# Fitting an antibody to an ASCH domain

How does an antibody hold a surface where charged side chains, exposed backbone and hydrophobic groups lie side by side? Burying a polar group costs it its water, so each needs a new partner, while nonpolar groups need a close fit. That is the problem posed by this site on an ASCH domain-containing protein from Fibrobacteraceae.

Target: MKTLTLSLKKQWFDKIKSGEKKEEYRENSEYWQRRLYRSMDANDAEFKNFDRLVFTLGYPNAGDKERRLVFKNPRIRIGTGRPEWGAEPGKQYFVITWED

Starting antibody Fv: VH: DVQLQESGPSLVKPSQTLSLTCSVTGDSITSNDWSWIRKFPGNRLEYMGYVSYGGTTGYNPSLKSRISITRDTSKNQYYLDLNSVTTEDTATYYCANGNFDYWGQGTLVTVSA VL: DIVLTQSPATLSVTPGNSVSLSCRASQSVGNWFHWYQQKSHESPRLLIKYARTRASGIPSRFSGSGSGTDFTLSINSVETEDFGMYFCQQYLRLPATFGGGTKLEIK

Computed backbone of the complex, before any changes:
């Protein structure tokens, strides 16, 4: 089982918890490229295949369920995001979606 | 493997609407963003716009609201409508996915009286 | 819009020699940046994706370097089939933009 764990600011954590916000964004940085692509090899541009997505509010201790949201089968694409969920208009991101 | 194929008329009269279809195989149209690009005579490439995996759109401001991109998820197709065309809209039109890994073969559309 | 400036506009080379093509972005585009080859009457052929990654089936004589604003396509030991147009593209910010192209021609 492979898990993608992402930390969030409170406003976004709360919107995901309520079901309002249905996708999350990460910028195209070397850190996120290494986290999300299978390899930084010159000939590999495929994303890792995660089974589970965990959002945390800050960096909670293990077992703190109030500061965690768990989802199944995250998917990653390159695309634009929604400004009401923190994306700049016209900017592309790693866009992460999930199943409930 | 993802494949994209453009289809539509090769000749359109000025002032009419240019309408093209992109048929996508090997991926669900709801799993990616999808774009239209055109190449003018003289080799200039212009990004026209996209439809997102969720159905929202974004357009190049240079097209001044003449452009509409729509999709039909049941047919796994997306569409370009370009209104009020002139001879300056003569170009080869391409569809592509959101990170431009896959392009269609292109279709030449000539705008002529 | 992010402007991509390619230089030179035309590059004349004898087969067997090596060349470098430049593309400069008006602001940082990270690595969501591609290089294409385009020959007459063909679709753009993706050569280098993500600034430095060779696309599938592309010969090892092609390589890309750079990040942010300054990008280079290098062709080591040019072959006769390499002559044609080369374009850079960014897609970090929409509308995605393309450079004006470099024509690689026989000297």
């Amino acid at each position: 089982m492979k898990t993608l764990t992402l930390s969030l600011k409170k406003q976004w954590f709360d919107k995901i918890k309520s079901g309002e916000k249905k996708e999350e964004y990460r910028e195209n940085s070397e850190y996120w490229q290494r986290r999300l692509y299978r390899s930084m090899d010159a000939n590999d541009a495929e994303f890792k295949n995660f089974d589970r997505l965990v959002f945390t509010l800050g960096y909670p201790n293990a077992g703190d369920k109030e500061r965690r949201l768990v989802f199944k089968n995250p998917r990653i694409r390159i695309g634009t995001g929604r400004p009401e969920w923190g994306a700049e208009p016209g900017k592309q991101y790693f866009v992460i979606t999930w199943e409930d | 493997d993802v494949q994209l194929q453009e289809s539509g008329p090769s000749l359109v009269k000025p002032s009419q609407t240019l309408s093209l279809t992109c048929s996508v195989t090997g991926d669900s149209i709801t799993s990616n963003d999808w774009s239209w690009i055109r190449k003018f005579p003289g080799n200039r490439l212009e990004y026209m716009g996209y439809v997102s995996y969720g159905g929202t759109t974004g357009y190049n401001p240079s097209l001044k609201s003449r452009i509409s991109i729509t999709r039909d998820t049941s047919k796994n197709q997306y569409y370009l409508d370009l209104n009020s065309v002139t001879t300056e809209d003569t170009a080869t039109y391409y569809c592509a996915n959101g990170n431009f890994d896959y392009w269609g073969q292109g279709t030449l559309v000539t705008v002529s009286a | 819009d992010i402007v991509l400036t390619q230089s030179p506009a035309t590059l004349s080379v004898t087969p067997g020699n090596s060349v470098s093509l430049s593309c400069r972005a008006s602001q940082s585009v990270g690595n969501w940046f591609h290089w294409y080859q385009q020959k007459s009457h063909e679709s753009p052929r993706l050569l280098i994706k993500y600034a430095r990654t060779r696309a599938s089936g592309i010969p090892s004589r092609f390589s890309g370097s750079g990040s942010g604003t300054d990008f280079t396509l290098s062709i080591n030991s040019v072959e006769t089939e390499d002559f044609g147009m080369y374009f850079c593209q960014q897609y970090l910010r929409l509308p995605a933009t393309f450079g004006g192209g470099t024509k690689l021609e026989i000297k």

None of these antibodies has been made or assayed; all structures and outcomes are computed. Antibody residues carry HC (heavy chain) or LC (light chain), and all others belong to the target. Numbering is sequential along each chain. Each mutant is compared with the parent, the best design so far.

## 1. HC D33I and LC L92M

HC Asp33 forms a salt bridge with Arg77 and hydrogen-bonds to the Thr80 backbone. LC Leu92 pairs backbones with Gln92. Do these replacements improve, impair or maintain binding?

Prediction: They likely impair it greatly, and no reliable pose emerges. Isoleucine cannot supply aspartate's polar bonds, though either replacement could be responsible.

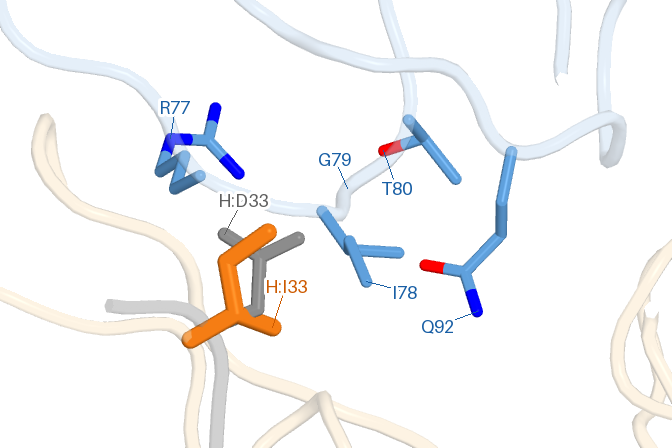
HC D33I laid onto the parent's pose near target Arg77 and Thr80, with the old side chain gray, the new one orange and target residues blue. Each close-up shows one of several predicted models, with close polar atoms joined by dashes; the description keeps to bonds found in a majority of the models.

## 2. HC Y53D and LC L94I

HC Tyr53 hydrogen-bonds to Glu23 and lies against it and Arg77. LC Leu94 bonds to the Gly90 backbone and touches Gln92. Is binding lower or higher afterward?

Prediction: Much lower, with the binding geometry unresolved. Trading a ring for a negative charge near Glu23 is one plausible cause.

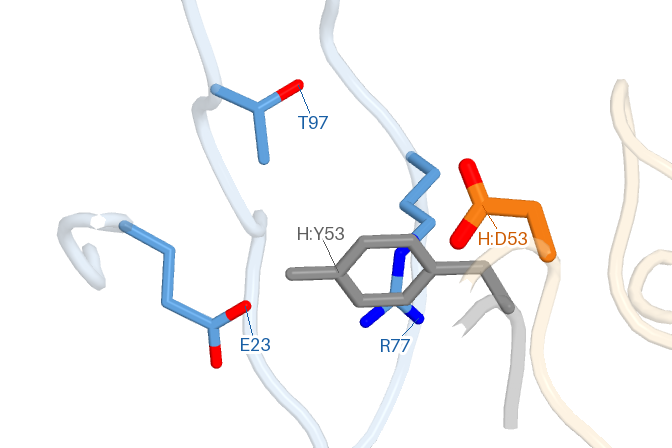
HC Y53D laid onto the parent's pose near target Glu23 and Arg77.

## 3. LC W32F and LC T53A

LC Trp32 nestles among Asn28, Ile78, Gln92, Tyr93 and Phe94. LC Thr53 bonds to the Ala42 backbone and touches Asn43. Would these replacements strengthen the grip?

Prediction: Yes, and this mutant becomes the parent. LC Phe32 keeps the same neighbors, while LC Ala53 pairs backbones with Ala42 and touches Ala45. HC Tyr53 gains a bond to Arg82. Smaller side chains may let the antibody settle better.

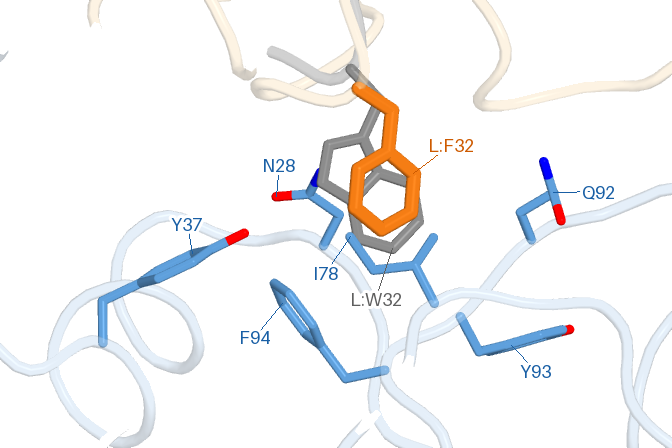
LC W32F among target Asn28, Ile78, Tyr93 and Phe94.

## 4. HC D33N and HC G98N

HC Asp33 now hydrogen-bonds to Thr80's side chain and backbone. The backbone of HC Gly98, in CDR-H3, bonds to Gln92. Does this pair do anything to binding?

Prediction: Yes, it weakens it sharply, leaving no trustworthy pose. Losing the negative charge near Arg77 may matter, but this mutant cannot separate the replacements.

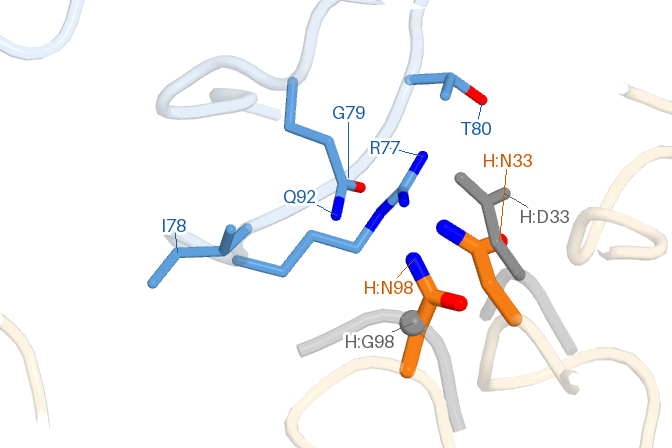
HC D33N and HC G98N laid onto the parent's pose near target Arg77, Thr80 and Gln92.

## 5. LC N31F and LC A53V

LC Asn31 hydrogen-bonds to Asn28 and touches Gln33, while LC Ala53 meets Ala42 and Ala45. If only these changed, would binding remain the same?

Prediction: No, it would fall steeply. LC Phe31 rests on Ser29, Glu30 and Gln33, LC Val53 touches Met40, and LC Phe32 loses Phe94. The greasier contacts apparently cannot repay the lost hydrogen bonds.

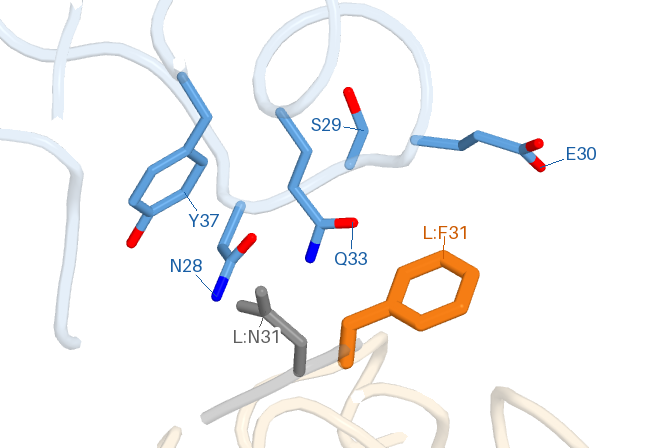
LC N31F beside target Asn28, Ser29, Glu30 and Gln33.

## 6. HC D33E and LC R54H

HC Asp33 holds Thr80, and LC Arg54 hydrogen-bonds to Asn43. Estimate whether binding improves, suffers or holds.

Prediction: It likely suffers badly. LC His54 keeps Asn43, but HC Glu33 misses Thr80's backbone. Heavy-chain contacts with Arg82, Gln92 and Ile78 also disappear, suggesting a wider shift.

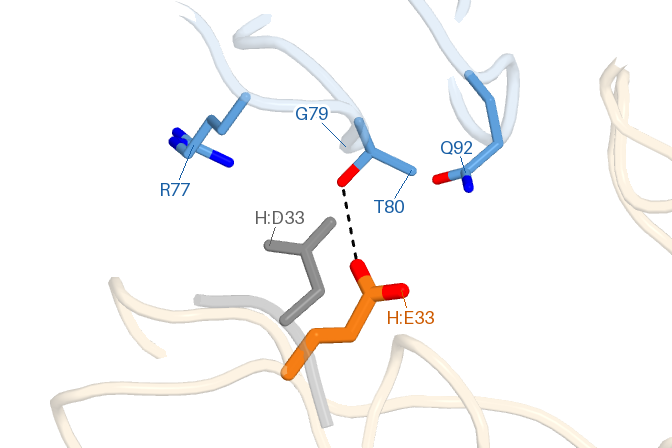
HC D33E near target Arg77 and Thr80.

## 7. HC G98N and LC Y91F

HC Gly98 and LC Tyr91 both bond to Gln92 through their backbones. Is binding lower or higher with these replacements?

Prediction: Higher, so both carry forward. The backbone bonds survive, and LC Asn31 gains a hydrogen bond and packing with Tyr37. The tyrosine hydroxyl seems dispensable. HC Asn98 is tolerated here, which points toward HC D33N as mutant 4's problem.

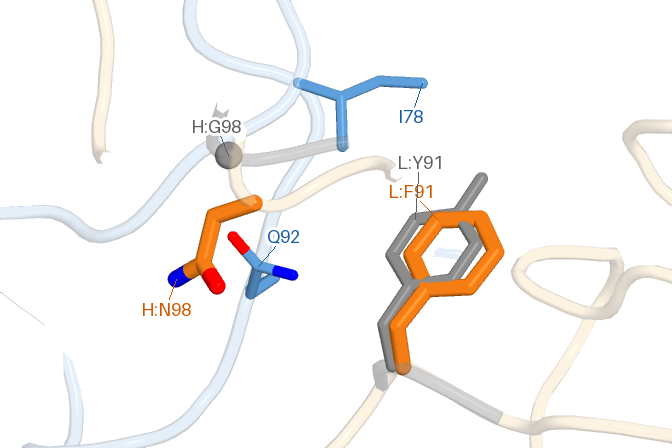
LC Y91F and HC G98N beside target Ile78 and Gln92.

## 8. HC S31Y and LC Y50F

HC Ser31 grazes Arg77, and LC Tyr50 lies against Ala45 and Ile78. Would this pair tighten the grip?

Prediction: No, it weakens it. HC Tyr31 reaches Arg75 and LC Phe50 keeps its neighbors, but LC Asn31's backbone bond to Asn28 and LC Arg93's packing with Lys91 vanish. The local contacts do not explain these losses.

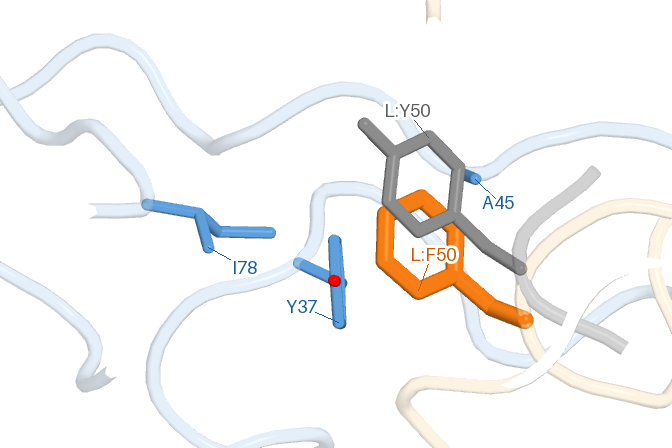
LC Y50F near target Tyr37, Ala45 and Ile78.

## 9. LC F32W and LC A53T

LC Phe32 fills the patch around Ile78, while LC Ala53 now only brushes Asn43, Asp44 and Ala45. Does restoring the starting residues affect binding?

Prediction: Yes, it weakens it greatly. LC Thr53 bonds to Ala42 and heavy-chain salt bridges form with Arg75 and Arg77, yet LC Asn31 loses Tyr37 and its backbone bond to Asn28. As in mutant 3, the smaller pair seems to fit better.

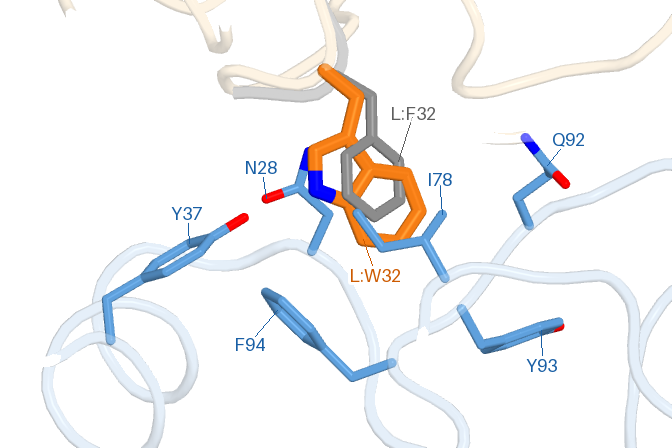
LC F32W among target Asn28, Tyr37, Ile78 and Phe94.

## 10. LC Y50W and LC R93E

LC Tyr50 covers Ala45 and Ile78. LC Arg93 forms a salt bridge with Glu88 but lies against the similarly charged Lys91. With only these replacements, would binding stay the same?

Prediction: No, it would drop sharply, with no dependable pose. Tryptophan may crowd its site, or glutamate may repel Glu88.

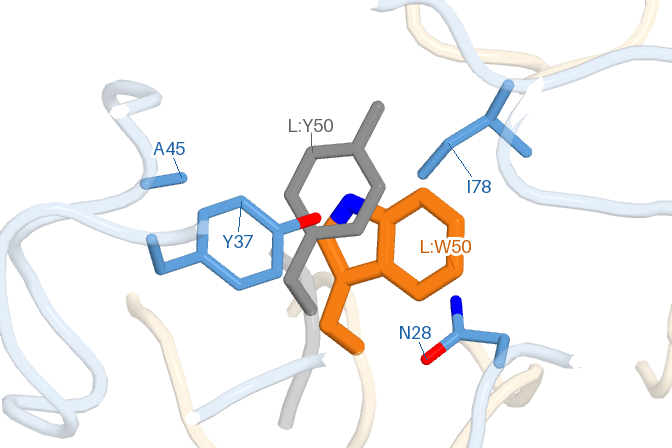
LC Y50W near target Tyr37, Ala45 and Ile78.

## 11. LC N31R and LC F32D

LC Asn31 bonds to Asn28 and Tyr37, next to LC Phe32 in its largely hydrophobic patch. Do these charges improve, impair or maintain binding?

Prediction: They likely impair it severely. LC Arg31 retains only Gln33, and LC Asp32 bonds to Asn28 but gives up the ring's packing. Charge probably suits this patch poorly.

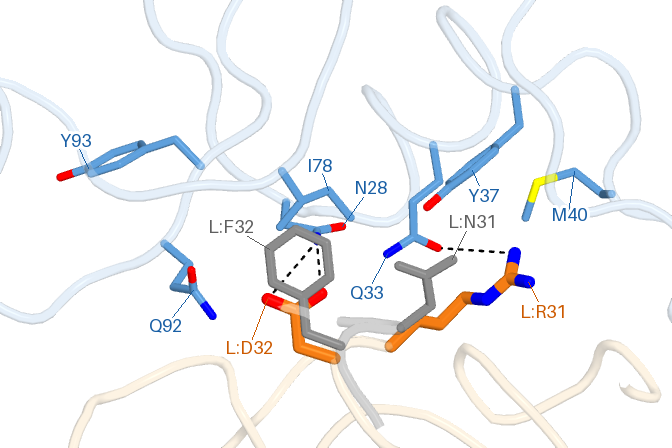
LC N31R and LC F32D near target Asn28, Gln33, Tyr37 and Ile78.

## 12. HC D33E and HC S52R

HC Asp33 bonds to Thr80, which HC Ser52 scarcely reaches. Is binding lower or higher after lengthening both?

Prediction: Neither; it is essentially unchanged, and the parent stays. HC Glu33 keeps the Thr80 bonds this time. HC Arg52 bonds to Thr80 and forms a salt bridge with Glu23, but repulsion from Arg77 and Arg82 may cancel the gain.

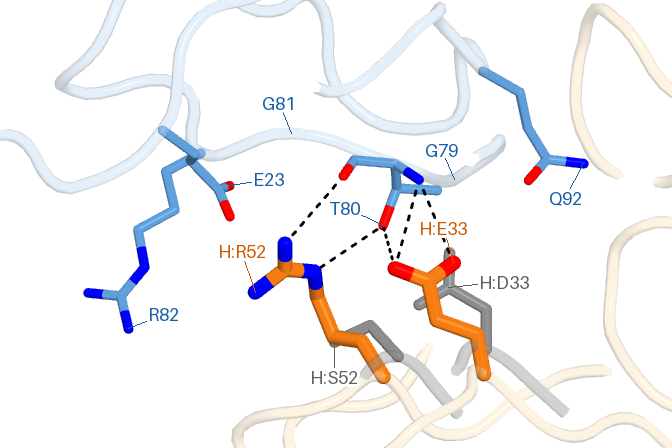
HC D33E and HC S52R near target Glu23, Thr80 and Arg82.

## 13. HC N98F and LC R93I

HC Asn98's backbone bonds to Gln92, and LC Arg93 engages Glu88 and Lys91. Would these hydrophobic replacements strengthen the grip?

Prediction: No, they loosen it greatly. HC Phe98 keeps the bond and touches Thr80 and Gln92, while LC Ile93 merely skims Gly90 and Lys91. The ring may be too bulky, or isoleucine may lose the salt bridge without packing well in return.

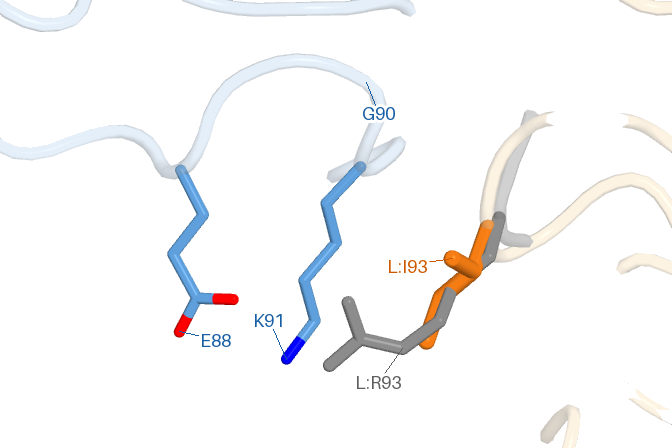
LC R93I near target Glu88, Gly90 and Lys91.

## 14. HC S52E and LC R54H

HC Ser52 sits at the edge of Thr80, and LC Arg54 bonds to Asn43. Do these replacements matter to binding?

Prediction: Yes, they weaken it. HC Glu52 gains nothing, and LC His54 trades Asn43 for the Ala42 backbone. Both mutants carrying LC R54H lose ground, though neither isolates it.

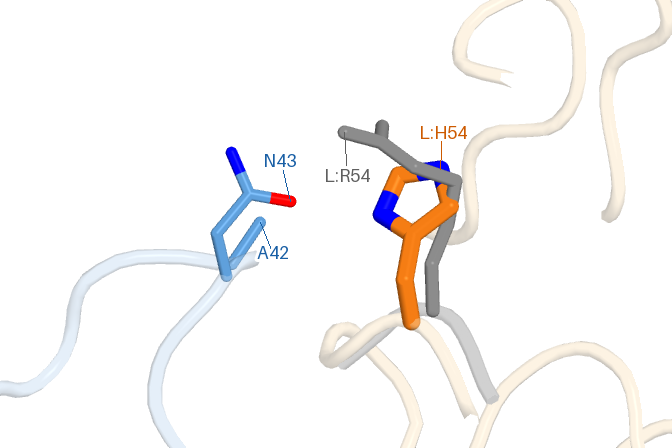
LC R54H beside target Ala42 and Asn43.

## 15. LC G30A and LC F91V

LC Gly30 lightly touches Asn28 and Gln33, and LC Phe91's backbone bonds to Gln92. Would binding remain the same with just these changes?

Prediction: No, it would decrease greatly, and the pose becomes uncertain. The loops may depend on glycine's flexibility or the ring's support.

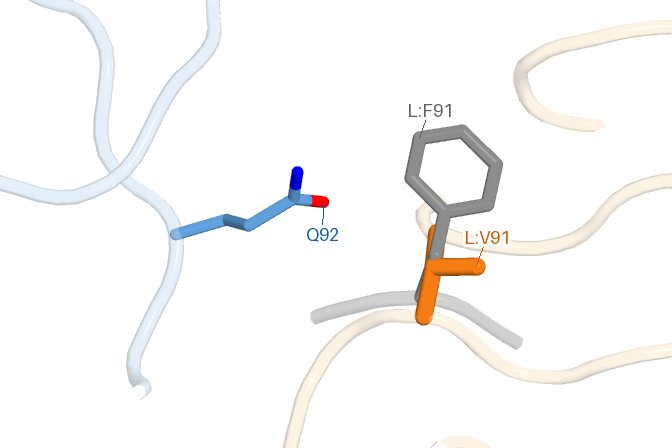
LC F91V beside target Gln92.

## 16. LC G30D and LC Y50N

LC Gly30 borders Asn28, and LC Tyr50 rests on Ala45 and Ile78. Estimate whether binding rises, falls or holds.

Prediction: It likely falls a long way. LC Asp30 approaches the similarly charged Glu27, LC Asn50 only grazes Tyr37, and LC Asn31 lets go of Asn28. Repulsion and lost packing probably both contribute.

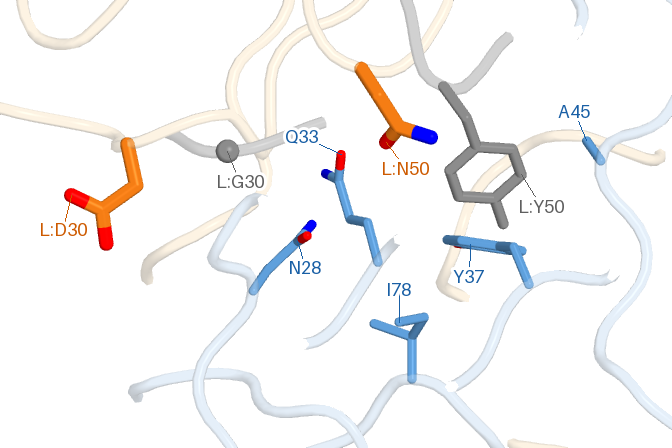
LC Y50N and LC G30D near target Asn28, Tyr37, Ala45 and Ile78.

## 17. LC R93M and LC P95E

LC Arg93 sits between attraction to Glu88 and repulsion from Lys91. LC Pro95 makes no lasting target contact. Is binding lower or higher afterward?

Prediction: Higher, and both replacements are kept. LC Met93 lies along Gly90 and Lys91, LC Leu92 also touches Lys91, and HC Asn98 bonds to the Ile78 backbone. Flexible methionine may remove the repulsion while packing better than branched isoleucine. LC Glu95 stays clear of the target but could reshape the loop.

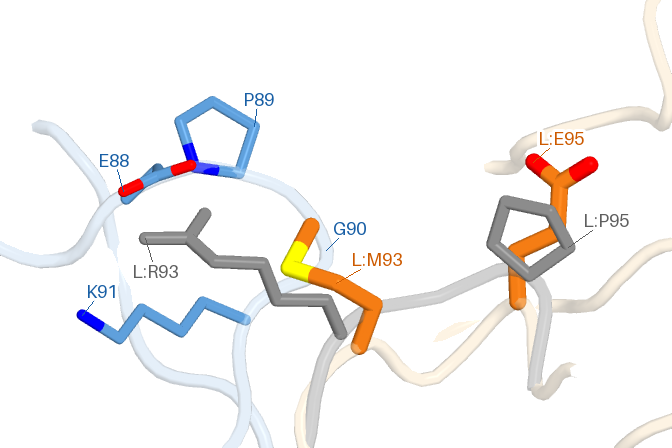
LC R93M and LC P95E near target Glu88, Gly90 and Lys91.

## What this target wants

Mutant 17 is the best design overall, predicted to bind far better than the start. It carries HC G98N and LC W32F, T53A, Y91F, R93M and P95E.

Final sequence: VH: DVQLQESGPSLVKPSQTLSLTCSVTGDSITSNDWSWIRKFPGNRLEYMGYVSYGGTTGYNPSLKSRISITRDTSKNQYYLDLNSVTTEDTATYYCANNNFDYWGQGTLVTVSA VL: DIVLTQSPATLSVTPGNSVSLSCRASQSVGNFFHWYQQKSHESPRLLIKYARARASGIPSRFSGSGSGTDFTLSINSVETEDFGMYFCQQFLMLEATFGGGTKLEIK

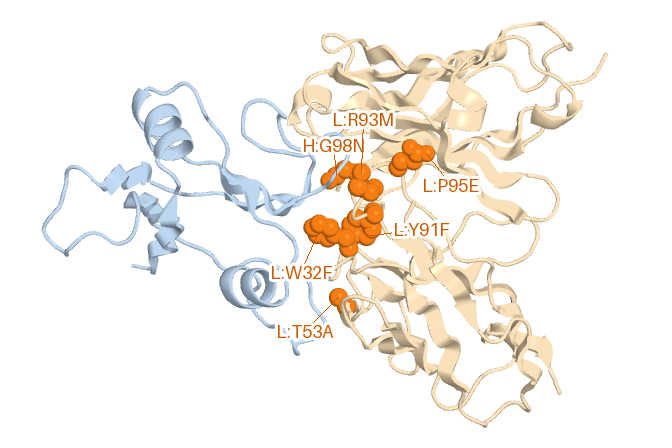
The final complex, with the target pale blue, the antibody pale orange and side chains that differ from the start as orange spheres.

The predictions favor aromatic packing around Ile78, supplied by LC Phe32 and LC Tyr50, with a small residue at LC 53. They also favor polar partners around that patch: LC Asn31 for Asn28 and Tyr37, an acid at HC 33 for Thr80, HC Tyr53 for Glu23, and HC Asn98 for Gln92 and the Ile78 backbone. LC 91 to 94 hold Gly90 and Gln92 through backbone bonds, doing best with a ring at LC 91 and flexible, neutral methionine at LC 93.

Because replacements come in pairs, individual blame remains tentative. Still, the predictions argue against removing the HC 33 charge, enlarging LC 30, 31 or 53, and trading the interface rings for small polar residues. Extra salt bridges alone do not ensure better predicted binding.